# A nanobody against a mycobacterial DUF3060 protein

The starting design was a nanobody that set its three binding loops, CDR1, CDR2 and CDR3, against a DUF3060 domain-containing protein from Mycobacteriaceae. All structures and effects on binding described here were computed rather than measured.

Target sequence (possibly one domain of the protein): MSRKAWGTALLAGLLTVPFTVAAPNAAAINDDTHIVGTGITQTLDCHNGTLLVNGSGNTITAFGTCWAVTVQGSSNTVIADTIVNDVTAYGFNQTVIFHNGDPALIDVGRQLGLGNRLAKIP

Starting nanobody: EVQLVESGGGLVQPGRSLTLSCAASGFSLSDYMSGWYRQAPGKQRELVAAIFGEYTYYADSVKGRFTISRDNAKNSIYLQMNSLRPEDTALYYCAAVNLADPSRAYWGQGTQVTVSS

Predicted complex (target, then binder):
Amino acid sequence: MSRKAWGTALLAGLLTVPFTVAAPNAAAINDDTHIVGTGITQTLDCHNGTLLVNGSGNTITAFGTCWAVTVQGSSNTVIADTIVNDVTAYGFNQTVIFHNGDPALIDVGRQLGLGNRLAKIP
Amino acid sequence: EVQLVESGGGLVQPGRSLTLSCAASGFSLSDYMSGWYRQAPGKQRELVAAIFGEYTYYADSVKGRFTISRDNAKNSIYLQMNSLRPEDTALYYCAAVNLADPSRAYWGQGTQVTVSS
Repeated sequence: MSRKAWGTALLAGLLTVPFTVAAPNAAAINDDTHIVGTGITQTLDCHNGTLLVNGSGNTITAFGTCWAVTVQGSSNTVIADTIVNDVTAYGFNQTVIFHNGDPALIDVGRQLGLGNRLAKIP
Repeated sequence: EVQLVESGGGLVQPGRSLTLSCAASGFSLSDYMSGWYRQAPGKQRELVAAIFGEYTYYADSVKGRFTISRDNAKNSIYLQMNSLRPEDTALYYCAAVNLADPSRAYWGQGTQVTVSS
């Protein structure tokens, strides 16, 4: 099964191209930010994109404006400033709280009582 | 026509092990979030363990003793229960929610686990 894992040797040679995003900031491409892992604590700016958190026990503080926030997994926490379109949770015991915006709040599995909390706070 | 059928319950002595099985029919478990719940007489039903893709969750009272797993080829989830204690005595239920239609949860009828000398 090919994972589109082309040779990246040419991309290494292109690291001299001026771009502002380093590889360790969770692969923020096309204004979307992907956090993948366990126990990551990070503060970031969504840049009007989608924040996707996949993993366990991650704590993300997102300043600025997020278009959307999606959490997938277990015990992830996102504290955001502004969320515009939606907040979506897949999994268990996750918290997404935010101060501004009126996004749709979508707790997949709410009927199973999986302990997710999606809420606007003062 | 979604069905969840639990099996593997029984009477065991403290410190022993049991494996519960939950077989799903009418749908593919890979499209669902699922878990094990238990209810002892006079108590509220509580979440014991859950699985979604590669992610698992365990209640604090069972961490380190219970392991949830899924076998997509058999369309089943399992609960391996080790080091059983009398307080694990309960009716154990399997439950699932469709990721594409999360407004409904599906529940099995339960399998009894009794841990007693």

Numbering runs sequentially along each chain and follows no antibody scheme. In CDR2, the binder's Ala50, Phe52 and Tyr57 gathered around target Phe92, while binder Tyr55 lay against target Gly55, Gln72 and Gly73. Met33 of CDR1 reached target Tyr90, Val108 and Leu114. CDR3 covered target Tyr90 and the stretch from Val108 to Leu112, and the binder's framework residue Tyr37 hydrogen-bonded to the backbone of that leucine.

Each step made a mutation in the parent, meaning the best nanobody so far, and was compared with it.

## CDR2 and CDR1 around the target's loops

Step 1, Y55A, sharply reduced predicted binding. The binder's tyrosine had rested against target Gly55, Gln72 and Gly73, and with alanine in its place the complex could not be modelled reliably. Glycines leave the backbone accessible to a flat ring, so a methyl group was probably too small to cover this surface.

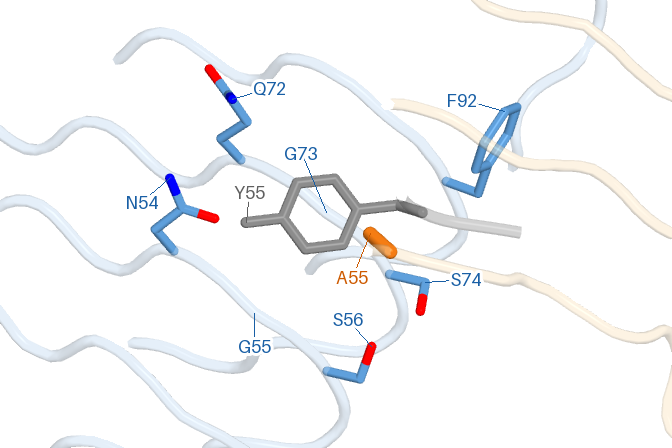
Y55A is shown with the old side chain in gray, the new one in orange and target residues, including Gly55, Gln72 and Gly73, in blue. Here and below, any dashes link polar atoms that lie close in one sampled model; the discussion ignores those that don't recur across predictions.

In step 2, M33Q in CDR1 was expected to give a weaker binder. Glutamine kept methionine's contacts with target Tyr90 and Leu114 and hydrogen-bonded to the backbone of Gly91, but lost Val108. Binder Trp107 also met target Leu112. The gains apparently did not repay the cost of placing a polar amide among hydrophobic side chains.

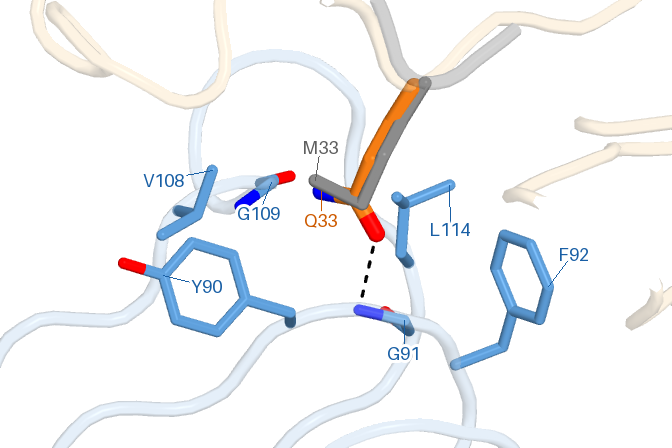
M33Q is shown with target Tyr90, Gly91, Val108 and Leu114.

With Y55E in step 3, predicted affinity decreased greatly. No dependable placement emerged, so there were no new contacts to read. Glutamate may have been a poor substitute because it brought a charge, and no ring, to the uncharged patch around target Gly55 and Gly73.

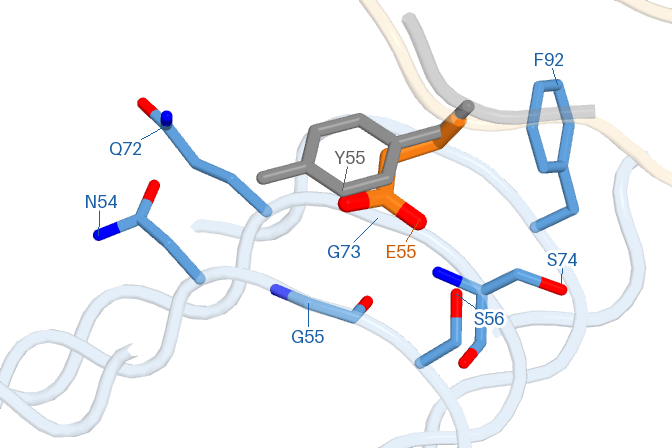
Y55E is laid onto the parent's pose beside target Gly55, Gln72 and Gly73.

Step 4 made Y57K in CDR2, and predicted binding was improved. Like the tyrosine, lysine leaned against target Phe92, but it also formed a hydrogen bond to Asn93. Elsewhere, binder Tyr55 reached target Ser74 and binder Trp107 reached target Leu112. A hydrocarbon stem with a polar tip plausibly suited a spot where a ring adjoined an amide. This variant became the parent.

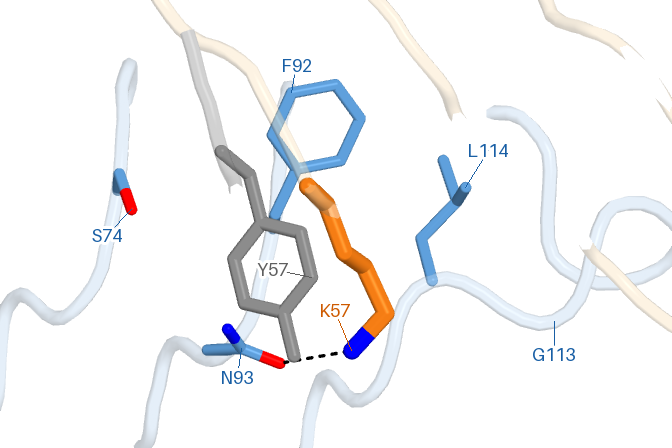
Y57K appears with target Ser74, Phe92 and Asn93.

Y55L, in step 5, left predicted binding much weaker. In the new parent, Tyr55 touched target Gly55, Gly73, Ser74 and Phe92, whereas the leucine variant had no trustworthy pose. Hydrophobicity alone seemed insufficient, since branched leucine offers neither tyrosine's flat face nor its hydroxyl.

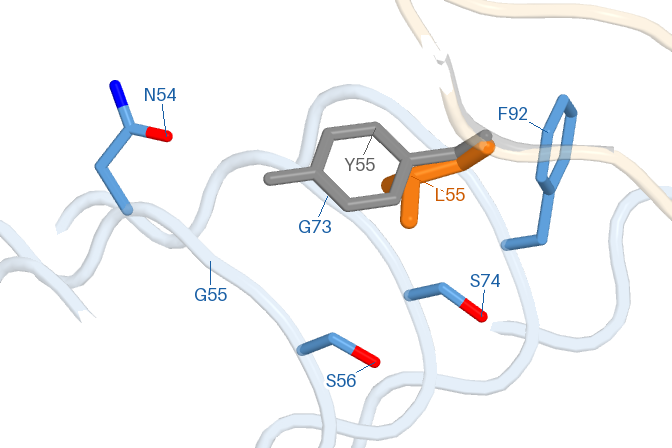
Y55L is overlaid on the parent's pose near target Gly55, Gly73, Ser74 and Phe92.

Step 6 introduced G53R in CDR2, and predicted affinity increased. Glycine had made no lasting contact with the target, while arginine hydrogen-bonded to target Asn54. Its long side chain probably brought a polar partner within reach without sacrificing an existing contact. G53R was carried forward alongside Y57K.

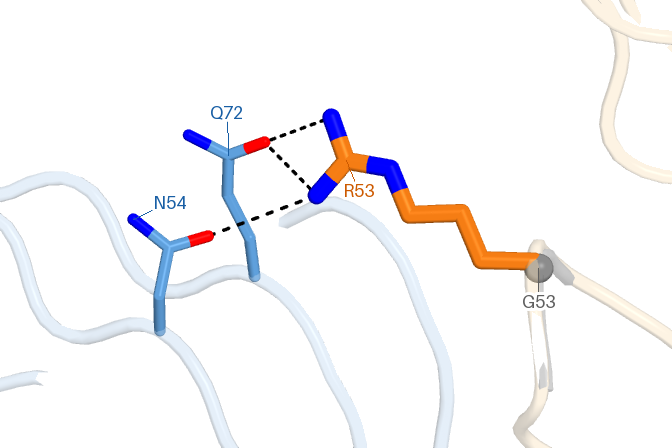
G53R is drawn with target Asn54 and Gln72.

In step 7, A50T was expected to hurt binding severely. The binder's Ala50 had sat against target Phe92, and the threonine variant could not be placed with confidence. Threonine branches next to the backbone and carries a hydroxyl, and either feature might have been awkward beside that ring.

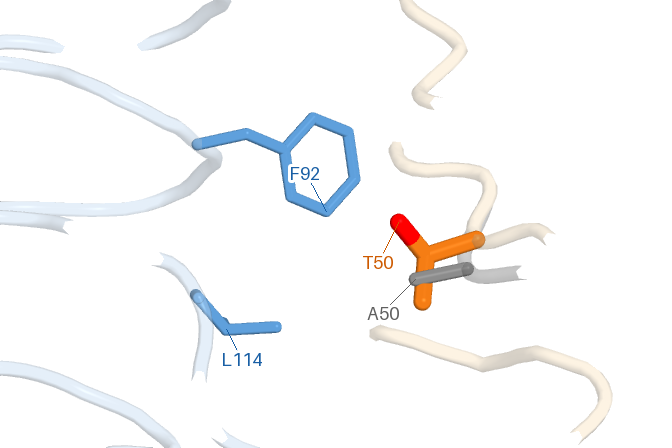
A50T is shown beside target Phe92 and Leu114.

Predicted binding was reduced by Y55S in step 8. Serine hydrogen-bonded to target Ser74 and still touched Phe92, but no longer covered Gly55 or Gly73. Binder Phe52 picked up target Gly73, while binder Ala50 lost target Phe92. The small hydroxyl side chain may have preserved a defined pose without replacing the ring's broad coverage.

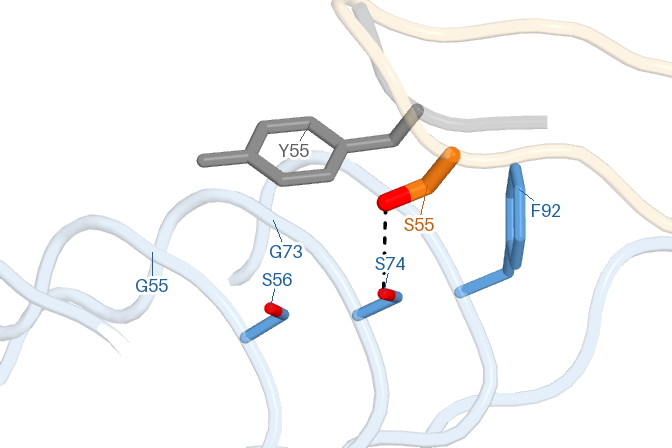
Y55S appears with target Gly55, Gly73, Ser74 and Phe92.

Step 9, Y55R, was expected to produce a far weaker binder. Tyrosine's contacts with target Gly55, Gly73, Ser74 and Phe92 gave way to an uncertain arrangement. Arginine has a flat end group, but its charge and flexibility presumably made it a poor stand-in for an aromatic ring. The parent remained G53R+Y57K.

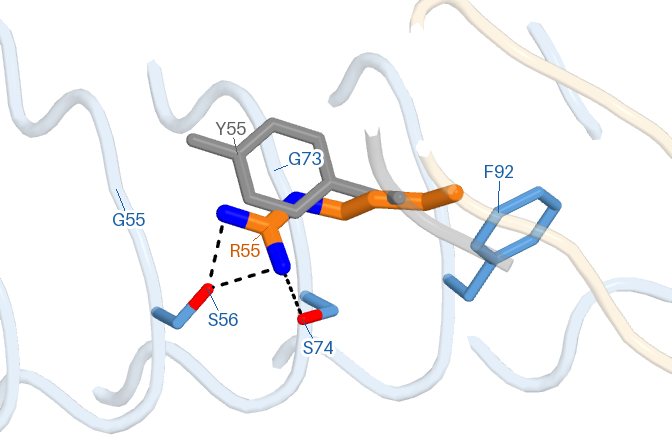
Y55R is drawn with target Gly55, Gly73, Ser74 and Phe92.

## CDR1 and the hydrophobic patch

M33I in step 10 made predicted binding stronger. Methionine had touched target Tyr90, Val108 and Leu114; isoleucine kept Leu114 and exchanged the others for Phe92. Binder Phe52 also gained contact with target Gln72. Taken with the glutamine result, this suggested that the site preferred a nonpolar side chain, perhaps especially a compact, less flexible one. M33I joined the parent.

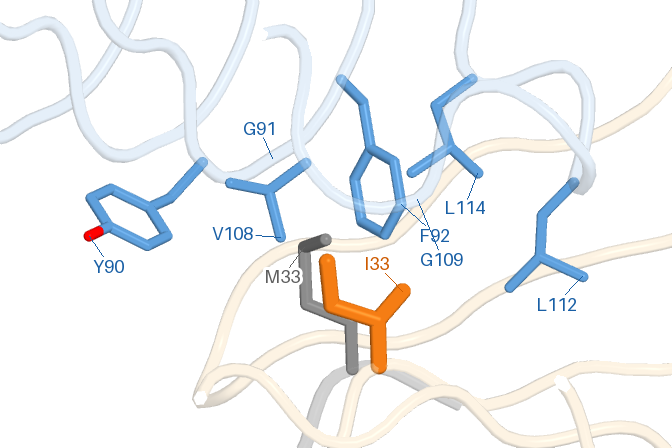
M33I is shown among target Tyr90, Phe92, Val108 and Leu114.

After S28T in step 11, predicted binding was essentially unchanged. Neither serine nor threonine at this CDR1 position engaged the target consistently, which probably explained the indifference. The backbone of binder Ser103 gained a hydrogen bond to target Gln111, and binder Phe52 lost target Gln72. The mutation was not kept.

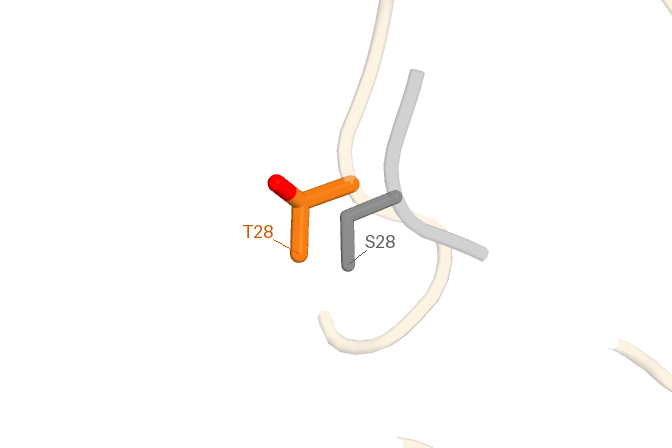
S28T is shown with no target residue close enough to draw.

## CDR2 beside target Phe92 and Asn93

Step 12, K57Y, restored the original residue, and predicted affinity decreased. Lysine had contacted target Phe92 and Leu114 and hydrogen-bonded to Asn93. Tyrosine touched Phe92 and Asn93 without that bond. Although binder Leu47 reached target Leu114, binder Phe52 and Tyr55 lost target Gly91 and Ser74, respectively. The reversal supported the reading of step 4 in a different background.

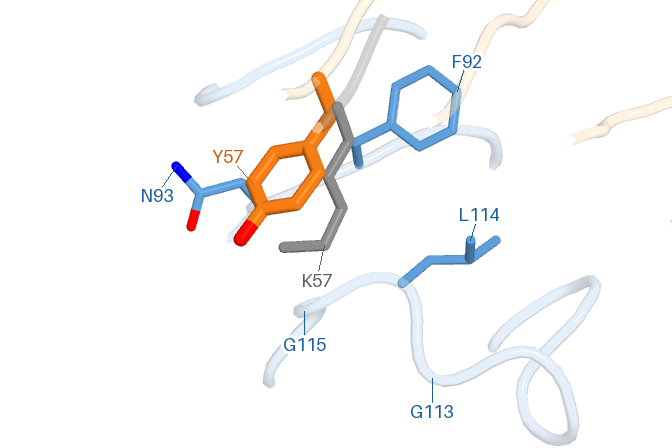
K57Y appears beside target Phe92, Asn93 and Leu114.

K57W, in step 13, was expected to hurt as well. Of lysine's partners, tryptophan kept only target Phe92. Binder Arg53 gained a hydrogen bond to target Gln72, but binder Phe52 lost target Gly91, and binder Tyr55 lost target Ser74 and Phe92. Both aromatic replacements thus seemed to forfeit the Asn93 bond and unsettle their CDR2 neighbours. The parent kept Lys57.

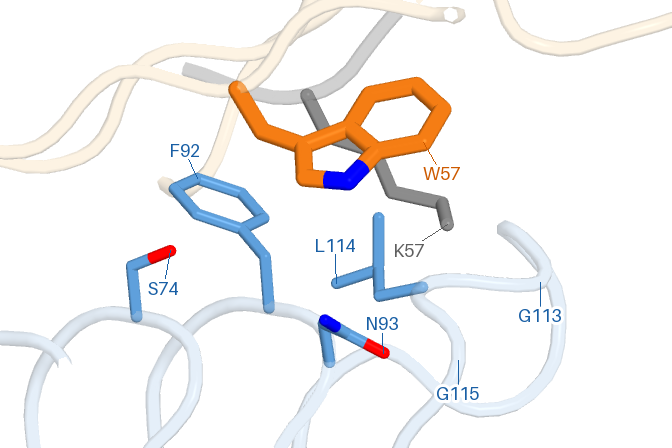
K57W is drawn with target Ser74, Phe92, Asn93 and Leu114.

## CDR3 and target Tyr90

Step 14 made L99Y in CDR3, and predicted binding was greatly improved. Leucine had only grazed target Tyr90 and Val108, whereas tyrosine settled against Tyr90. That target residue also gained contact with binder Ile33 and a hydrogen bond to the backbone of binder Asp31. Binder Phe52 traded target Gln72 for Gly73, and the backbone of binder Pro102 lost its bond to target Gln111. A ring meeting a ring probably helped the binder close around Tyr90. L99Y was carried forward.

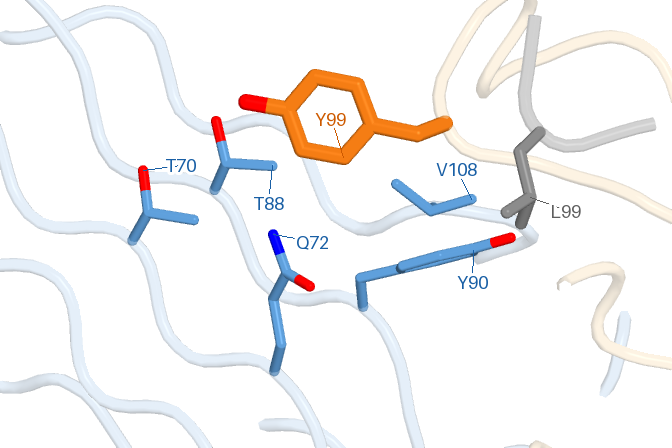
L99Y is shown with target Gln72, Tyr90 and Val108.

With Y99W in step 15, predicted affinity stayed about the same. Tryptophan lay against target Tyr90 as tyrosine had, suggesting that an aromatic face mattered more than the hydroxyl or the exact ring size. The parent retained Tyr99.

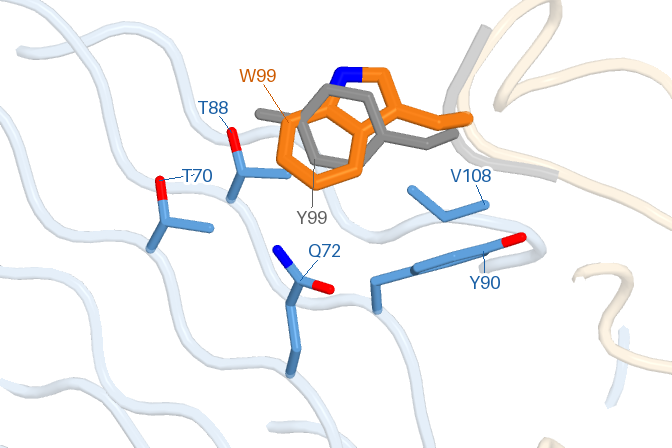
Y99W appears with target Thr88, Tyr90 and Val108.

## The base of CDR2

Predicted binding was weaker after A50L in step 16. Leucine still touched target Phe92, but binder Ile33 lost target Tyr90 and Phe92, and binder Asp31 lost its bond to Tyr90. Binder Tyr32 instead met target Tyr90 and hydrogen-bonded to the backbones of Gly91 and Val108. Together with A50T, this suggested little room for more than a methyl group, although size alone could not explain why threonine had fared worse in its own parent.

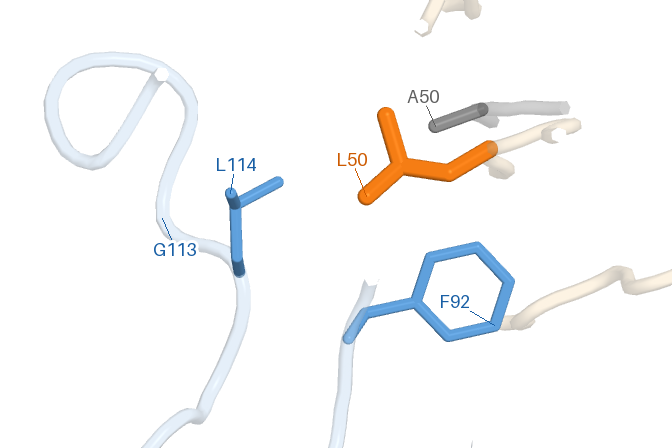
A50L is drawn beside target Phe92, Gly113 and Leu114.

Step 17, I51L, reduced predicted binding. Both isoleucine and leucine merely brushed target Phe92, so their own contacts did not explain the result. Binder Tyr55 lost a hydrogen bond to the backbone of target Gly55, hinting at an indirect effect on the shape of CDR2. Neither this mutation nor A50L was kept.

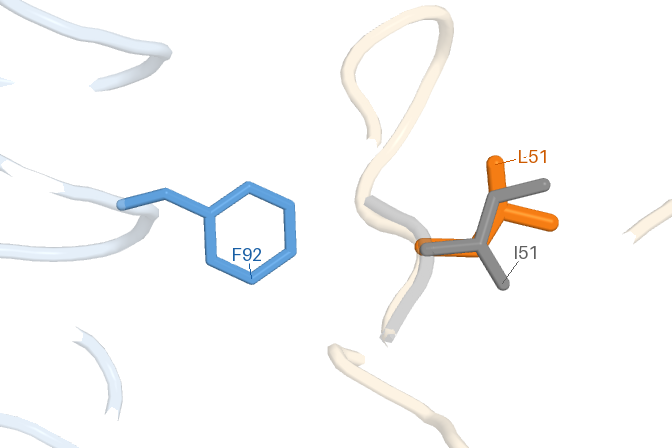
I51L is shown with target Phe92.

## The whole interface

The best design was M33I+G53R+Y57K+L99Y. Its interface was modelled with confidence, and it was expected to be a far stronger binder than the starting nanobody.

Final nanobody: EVQLVESGGGLVQPGRSLTLSCAASGFSLSDYISGWYRQAPGKQRELVAAIFREYTKYADSVKGRFTISRDNAKNSIYLQMNSLRPEDTALYYCAAVNYADPSRAYWGQGTQVTVSS

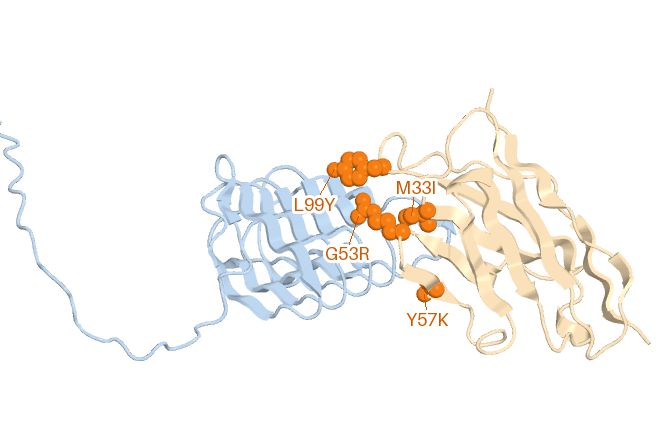
The final complex is shown with the target in pale blue, the binder in pale orange and the side chains that differ from the start as orange spheres.

The predictions favored a binder that enclosed target Tyr90 and Phe92. On the binder, that meant tyrosine or tryptophan at 99, nonpolar isoleucine at 33 and small alanine at 50, together with Phe52, which was never varied. Tyrosine at 55 covered the target's glycine-bearing loops, and no tested replacement matched it. Long, basic side chains suited the nearby amides: binder Lys57 bonded to target Asn93, and binder Arg53 to target Asn54 at first and Gln72 in the final model. The binder's Tyr37, Val97, Pro102, Ala105 and Trp107, also never varied, met the target between Ile106 and Leu112.

The predictions argued against removing the binder's ring at 55, putting an aromatic residue at 57, enlarging 50, placing a polar amide at 33 or exchanging Ile51 for leucine. They favored new hydrogen bonds when the surrounding packing was preserved, and a bond gained at the expense of that packing, as in M33Q and Y55S, was expected to be a poor trade.